# Designing a minibinder against a Methylobacterium Tat pathway signal protein

The surface this binder covers is mostly loop, with a short stretch of strand, and it mixes exposed hydrophobic side chains with polar and charged ones. It belongs to a Tat pathway signal protein from Methylobacterium. All structures and binding outcomes here come from computation, not measurement.

Target sequence: MRRAVLAGTLTLAIAGSASALPGRIPTFEKVAFAGRTLRVASLSALDQACQSLGPLAISLIDVPHAGRVTVEHGRDYPNFSALNTRSRCNTRKVPSTVILYTPAPGYTGSDEFAIEIVGPHGNVGRARYEISVR

Starting binder, 86 residues: MIARILVFDSESGKEITVDLKALSKDILEATFTHKGKKVTVEINVKSSKESVKRKVLSKLRKKGFKNADVEVVKDKNGLLFVYIEL

In silico complex, binder last:
């Protein structure tokens, strides 16, 4: 438990790494529907006892052209893989940071944005989302 | 690039340098050192996410990193991202 609370214990399903050099960030495709808000991602930082290390700080590094990204802090199930030592945490809701995308009214077509995620130790992850609005 | 392997020290959150070598079209060898222990792992980018994760975890545990965590993600273009916390 020593210092593990402050170490990069982030759910990495959609988060990148703290990289000092430019590199390819993971790009995900999502489908949104006109007039509806899409829950793009739910992120949490947990220690080995499934306790929250606090909310994640989110910045937009590329803003969407035809929609709006909002960030909410709530409770949700983590999504650790079965081999992760924290997979036992997946059965209960924990404090989470939720990324939402809402297309502009009446819009259909493509959009995209990118986020930067700052974890409890200041470690940084990045992800790009390409949205198909139908 | 067909894969990106990222390794972190869980105590500090700092990234550990990974030496990456292509052994073939689909197989990469990743080498890194942490706390005086050198780890070398082969990653087949055509393997499933679960297979890659299991192989990397097995290697880390054999080297004494029992609390290590591994996550594997494929992006929309099929690029493999392997995140290792030591």
């Amino acid at each position: 438990m020593r210092r593990a609370v402050l170490a990069g214990t982030l759910t990495l399903a959609i988060a990148g790494s703290a990289s000092a050099l430019p590199g390819r960030i993971p790009t995900f495709e999502k489908v949104a529907f006109a007039g509806r808000t899409l829950r793009v991602a739910s992120l949490s930082a947990l220690d080995q006892a499934c306790q929250s290390l606090g909310p994640l700080a989110i910045s937009l590094i590329d803003v969407p052209h035809a929609g709006r990204v909002t960030v909410e802090h709530g409770r949700d199930y983590p999504n650790f893989s079965a081999l992760n030592t924290r997979s036992r945490c997946n059965t209960r809701k924990v404090p989470s940071t939720v990324i939402l995308y809402t297309p502009a009214p009446g819009y259909t077509g493509s959009d995209e944005f990118a986020i930067e995620i700052v974890g409890p130790h200041g470690n940084v992850g990045r992800a790009r989302y390409e949205i198909s609005v139908r | 690039m067909i894969a990106r392997i990222l390794v972190f020290d869980s105590e500090s959150g700092k990234e550990i340098t990974v030496d990456l070598k292509a052994l073939s079209k689909d197989i990469l060898e990743a080498t890194f050192t942490h706390k005086g222990k050198k780890v070398t792992v082969e990653i087949n980018v055509k393997s499933s996410k679960e297979s890659v994760k299991r192989k990397v975890l097995s290697k880390l545990r054999k080297k004494g990193f029992k609390n290590a965590d591994v996550e594997v993600v494929k992006d929309k273009n099929g690029l493999l991202f392997v995140y290792i916390e030591l």

Each design mutates the parent, the best binder so far, and is compared with it. Mutations carry forward only when a design becomes the new parent.

## Phe8Gln/Glu71Gln

Problem: Characterise the predicted binding outcome of Phe8Gln/Glu71Gln.

Solution: Impaired binding. In the parent, Phe8 on strand 1 lies against target Ser17, while Glu71 on strand 6 touches target Leu12 and hydrogen-bonds to target Asn84. The variant has no reliable modelled position, and either mutation could be responsible.

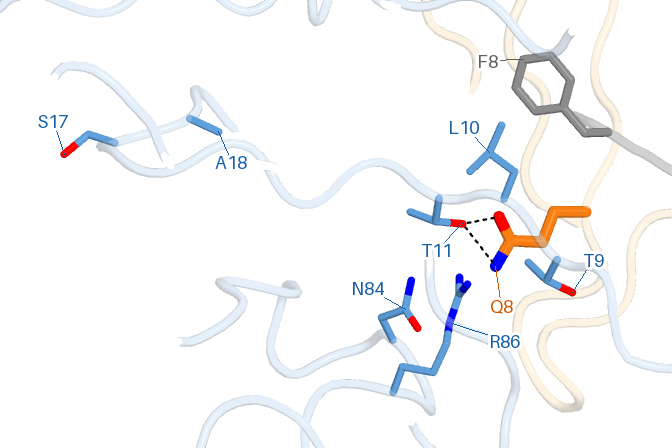
Phe8Gln near target Ser17 and Ala18, with the old side chain gray, the new one orange and target residues blue. The close-ups each come from a single predicted structure, whose polar contacts are dashed; the text goes by what most predictions agree on, which may be fewer bonds.

## Leu79Asp

Problem: True or false: with Leu79Asp, the binder is no longer predicted to bind as well as the parent.

Solution: False; it is predicted to bind better, and becomes the parent. On strand 7, Leu79 rests against target Arg24, whereas aspartate forms a salt bridge with it, probably a better use of that positive charge. Binder Ile2 also meets Arg24, binder Asp69 settles against target Thr85, and binder Asp75 gains a hydrogen bond to the target's Thr27 backbone.

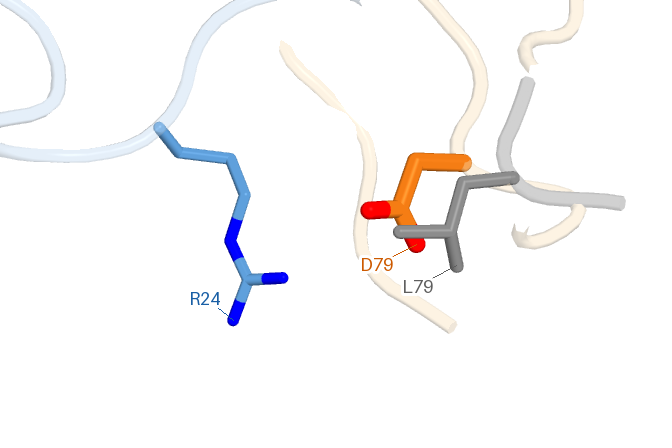
Leu79Asp beside target Arg24.

## Gly13Ser/Glu85Arg

Problem: Is the interaction likely to be reinforced by Gly13Ser/Glu85Arg?

Solution: No, likely undermined. Gly13 on strand 2 only grazes the target, but Glu85 on strand 7 forms a salt bridge with target Arg86. No dependable pose emerges. Repulsion between arginines is a plausible cause, though the serine may contribute.

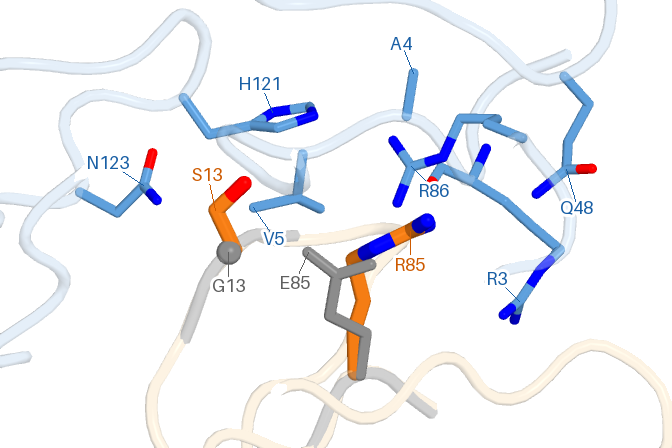
Gly13Ser/Glu85Arg laid onto the parent's pose, with target Arg86, His121 and Asn123.

## Phe81Tyr/Glu85Ser

Problem: Describe the predicted binding consequence of Phe81Tyr/Glu85Ser.

Solution: Decline, and a steep one. Phe81 on strand 7 sits against target Arg24, Ile25 and Pro26. Tyrosine adds a hydroxyl there, while serine removes the charge that pairs with target Arg86. The pose becomes uncertain, and the two effects cannot be separated.

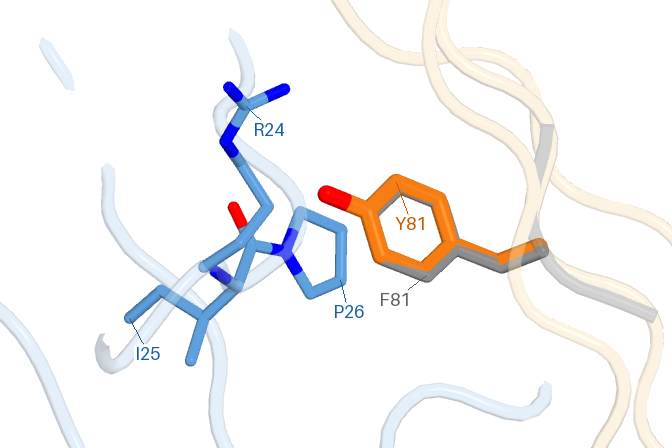
Phe81Tyr beside target Arg24, Ile25 and Pro26.

## Glu71Gln

Problem: Explain briefly how Glu71Gln alone changes predicted binding.

Solution: It erodes binding severely. In this parent, Glu71 hydrogen-bonds to target Ser81 and Asn84; with glutamine, no convincing complex forms. The two side chains are similar in size, suggesting that the charged carboxylate, a strong hydrogen-bond acceptor, matters.

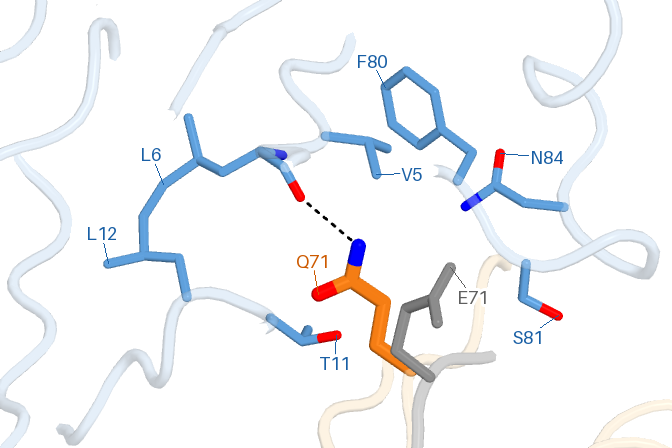
Glu71Gln near target Phe80, Ser81 and Asn84.

## Ser10Thr/Tyr83Leu

Problem: Characterise the predicted outcome of Ser10Thr/Tyr83Leu.

Solution: Greatly impaired binding. The binder's loop residue Ser10 touches target Arg3, and Tyr83 on strand 7 leans on target Ile14. One mutation adds a methyl group and the other removes an aromatic ring and its hydroxyl. Without a trustworthy pose, neither can be singled out.

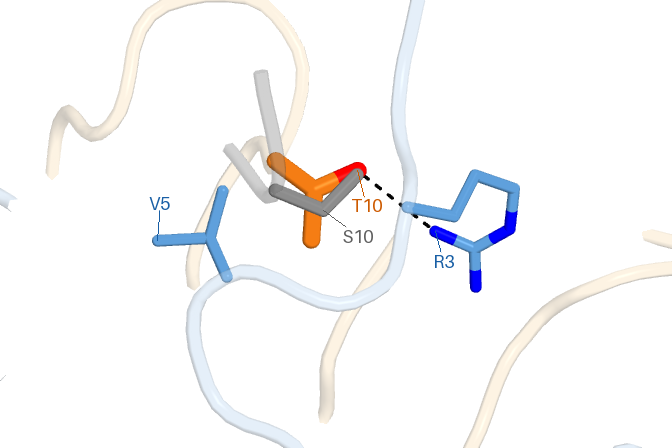
Ser10Thr near target Arg3 and Val5.

## Glu71Asp/Phe81Tyr

Problem: True or false: Glu71Asp/Phe81Tyr is expected to bind less well than the parent.

Solution: True, and its placement is uncertain. Aspartate keeps the charge but may be too short to reach target Ser81 and Asn84. Tyrosine could also disturb the fit around target Pro26.

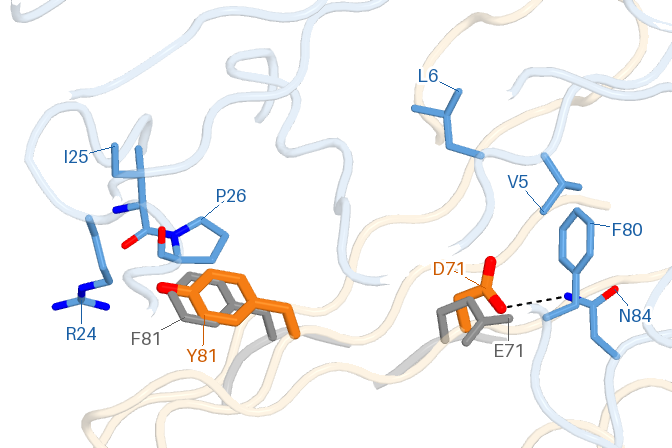
Glu71Asp/Phe81Tyr with target Arg24, Ile25, Pro26, Phe80 and Asn84.

## Glu15Ser

Problem: Is Glu15Ser likely to reinforce the interaction?

Solution: No, it is likely left about as is, and the parent stays. On strand 2, Glu15 brushes target Ser17, and serine brushes target Ile14, Ala15 and Gly16. Such faint contacts suggest a peripheral position.

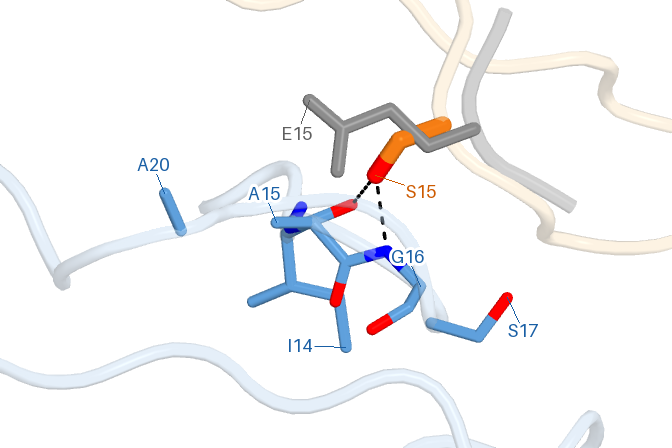
Glu15Ser near target Ile14, Ala15, Gly16 and Ser17.

## Tyr83Gln

Problem: What is the predicted binding consequence of Tyr83Gln?

Solution: Decline, by a wide margin. Glutamine replaces the ring that lies on target Ile14, and the binder finds no reliable pose. Together with the earlier leucine variant, this suggests a need for a broad aromatic surface.

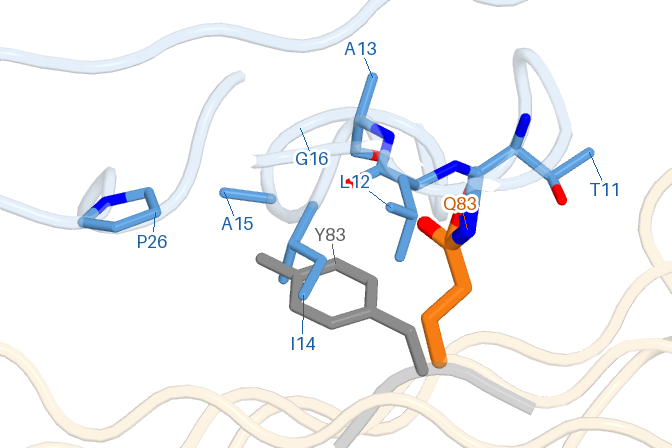
Tyr83Gln near target Leu12, Ile14 and Ala15.

## Arg4Leu

Problem: Explain briefly how Arg4Leu changes predicted binding.

Solution: It erodes binding sharply. Arg4 on strand 1 hydrogen-bonds to the backbone of target Arg24. A leucine side chain cannot make hydrogen bonds, which may be why no well-defined complex appears.

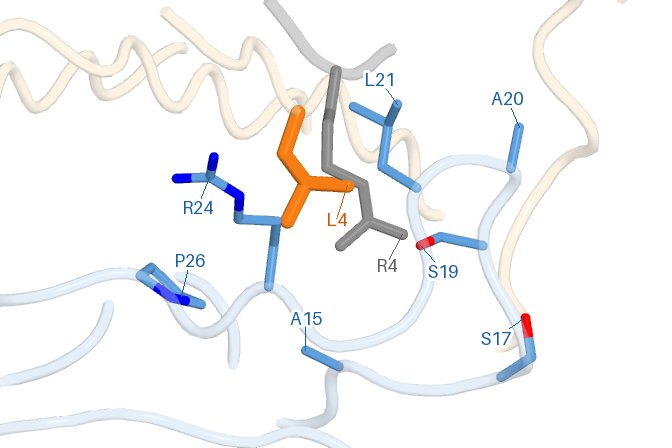
Arg4Leu near target Leu21, Arg24 and Pro26.

## Glu71Thr

Problem: Characterise the predicted outcome of Glu71Thr.

Solution: Impaired binding, with an uncertain pose. Threonine is polar but short and neutral, so it probably cannot reproduce glutamate's bonds to target Ser81 and Asn84.

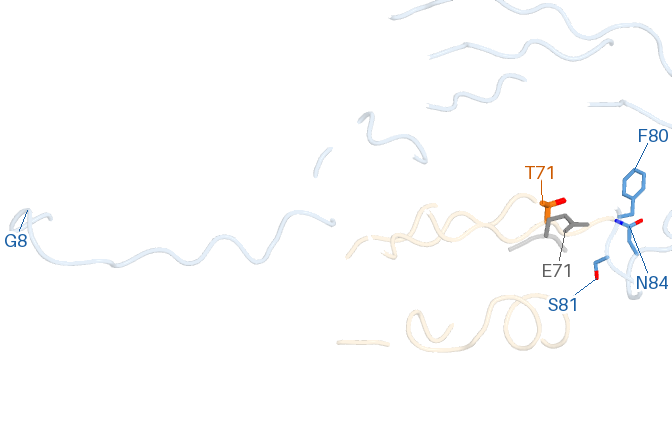
Glu71Thr near target Phe80, Ser81 and Asn84.

## Lys53Leu

Problem: True or false: with Lys53Leu, the binder is no longer predicted to bind as well as the parent.

Solution: False; it is predicted to bind far better, and becomes the parent. Lys53 on helix 1 hydrogen-bonds to target Ser81 and touches both it and target Leu83. Leucine keeps only the Leu83 contact, while binder Glu71 now nestles against Ser81. Pairing two hydrophobic side chains, with no charge to bury, seems worth more than the lost hydrogen bond.

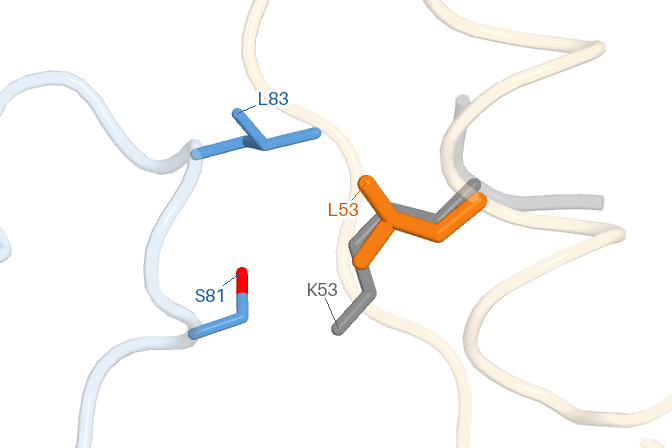
Lys53Leu beside target Ser81 and Leu83.

## Glu71Lys

Problem: Is the interaction likely to be reinforced by Glu71Lys?

Solution: No, likely undermined badly. Glu71 now bonds to the backbone of target Ser81 as well as to the Ser81 and Asn84 side chains. Lysine, which donates hydrogen bonds instead of accepting them, holds no steady target contact, and the binder adopts a different pose.

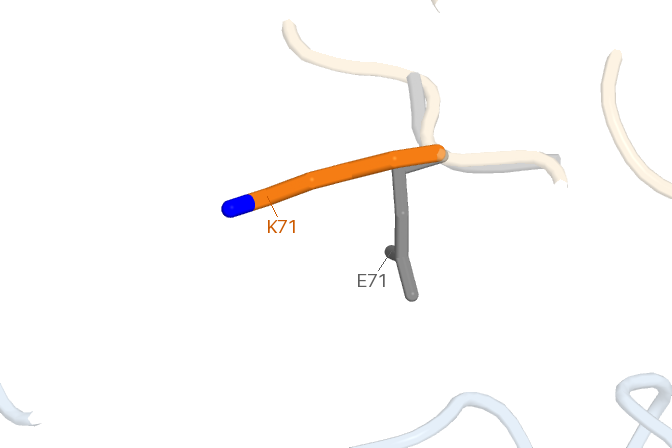
Glu71Lys with the old binder laid onto the new pose, where no target residue is close enough to draw.

## Arg4Glu/Ser10Arg

Problem: Describe the predicted binding consequence of Arg4Glu/Ser10Arg.

Solution: Improvement. This design becomes the parent. Glu4 loses arginine's contact with target Gly23 but still hydrogen-bonds to the target's Arg24 backbone, so position 4 appears to need polarity more than positive charge. Ser10 only skims the target's N-terminal residues, whereas Arg10 reaches target Gln48, despite the like charge of target Arg86 nearby. Neither mutation can take the credit alone.

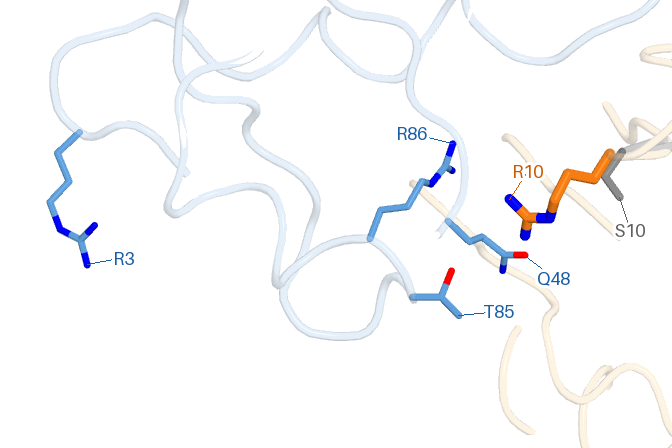
Ser10Arg near target Arg3, Gln48, Thr85 and Arg86.

## Asp69Asn

Problem: Explain briefly how Asp69Asn changes predicted binding.

Solution: It erodes binding greatly. Asp69 on strand 6 hydrogen-bonds to target Thr85 and forms a salt bridge with target Arg86. Asparagine still bonds to Thr85, and adds target Asn84, but loses the salt bridge. The pose shifts, separating binder Arg10 from target Gln48 and breaking binder Lys76's salt bridge with target Glu29. The charge seems to anchor the wider interface.

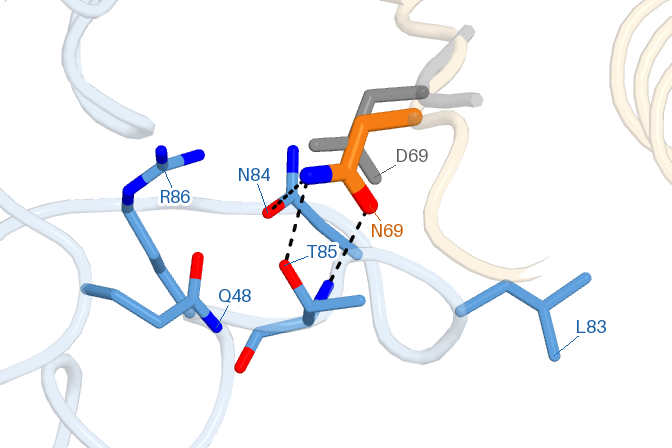
Asp69Asn beside target Asn84, Thr85 and Arg86.

## Phe8His/Phe81Met

Problem: Characterise the predicted outcome of Phe8His/Phe81Met.

Solution: Impaired binding. Phe8 rests on target Ala15, whereas histidine only grazes target Asn123. Met81 keeps target Pro26 but loses Arg24 and Ile25, and binder Arg10 leaves target Gln48. Reduced packing at either mutated site could explain the result.

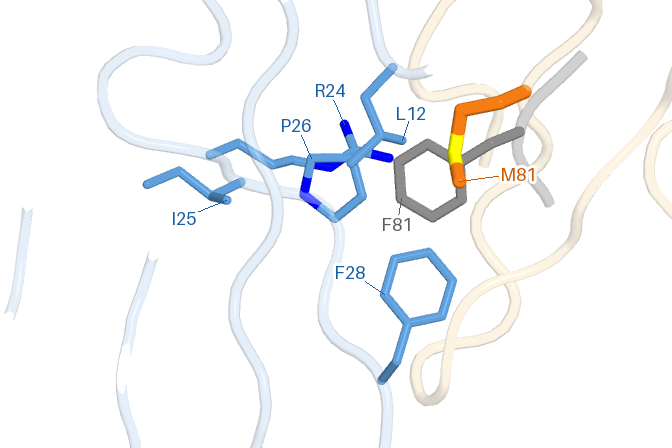
Phe81Met near target Arg24, Ile25 and Pro26.

## Arg10Asp

Problem: True or false: Arg10Asp is expected to bind less well than the parent.

Solution: True. Aspartate removes the like charge near target Arg86, but it trades target Gln48 for target Arg3, and the pose shifts. Arginine's reach may matter more than the repulsion.

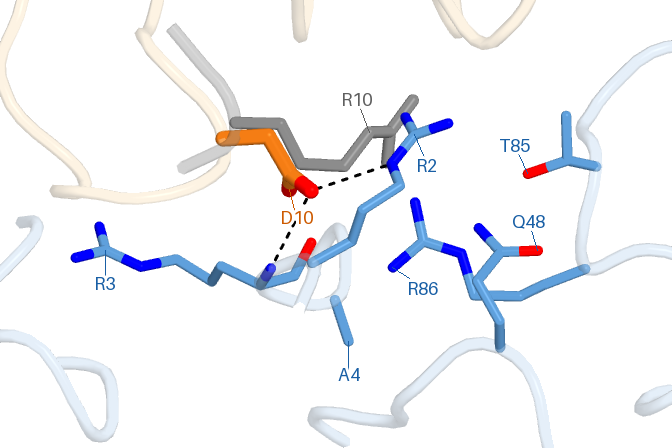
Arg10Asp near target Arg3, Gln48 and Arg86.

## The final design

The best design carries Arg4Glu/Ser10Arg/Lys53Leu/Leu79Asp. It is predicted to bind far better than the starting binder, with a confidently modelled interface.

Final sequence: MIAEILVFDRESGKEITVDLKALSKDILEATFTHKGKKVTVEINVKSSKESVLRKVLSKLRKKGFKNADVEVVKDKNGDLFVYIEL

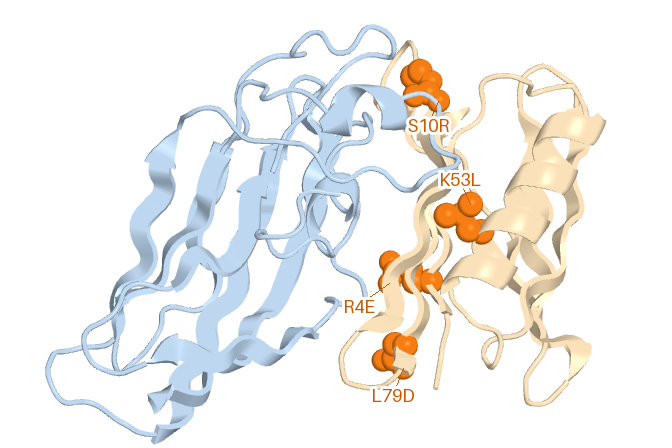
The final complex, with the target pale blue, the binder pale orange and the side chains that differ from the start as orange spheres.

## What the target wants

Along the target loop from Ser81 to Arg86, the predictions favor acids and a hydrophobic patch: binder Glu71 accepting hydrogen bonds from Ser81 and Asn84, binder Asp69 and Glu85 pairing with Arg86, and binder Leu53 and Leu57 covering Leu83.

Around target Arg24 to Pro26, they favor a hydrogen-bonding side chain at binder position 4, phenylalanine at 81 and aspartate at 79, although the Asp79 salt bridge is not evident in the final model. Binder Val73, Asp75 and Lys76, never varied here, hold the target's Thr27 to Glu29 strand. Tyrosine at binder position 83 and arginine at 10 are also preferred.

The predictions argue against neutralising Asp69, replacing Glu71, putting leucine at position 4 or stripping the ring from Tyr83. Mutations of Phe8, Phe81 and Glu85 also fare poorly, but each comes paired with another, so that evidence is weaker.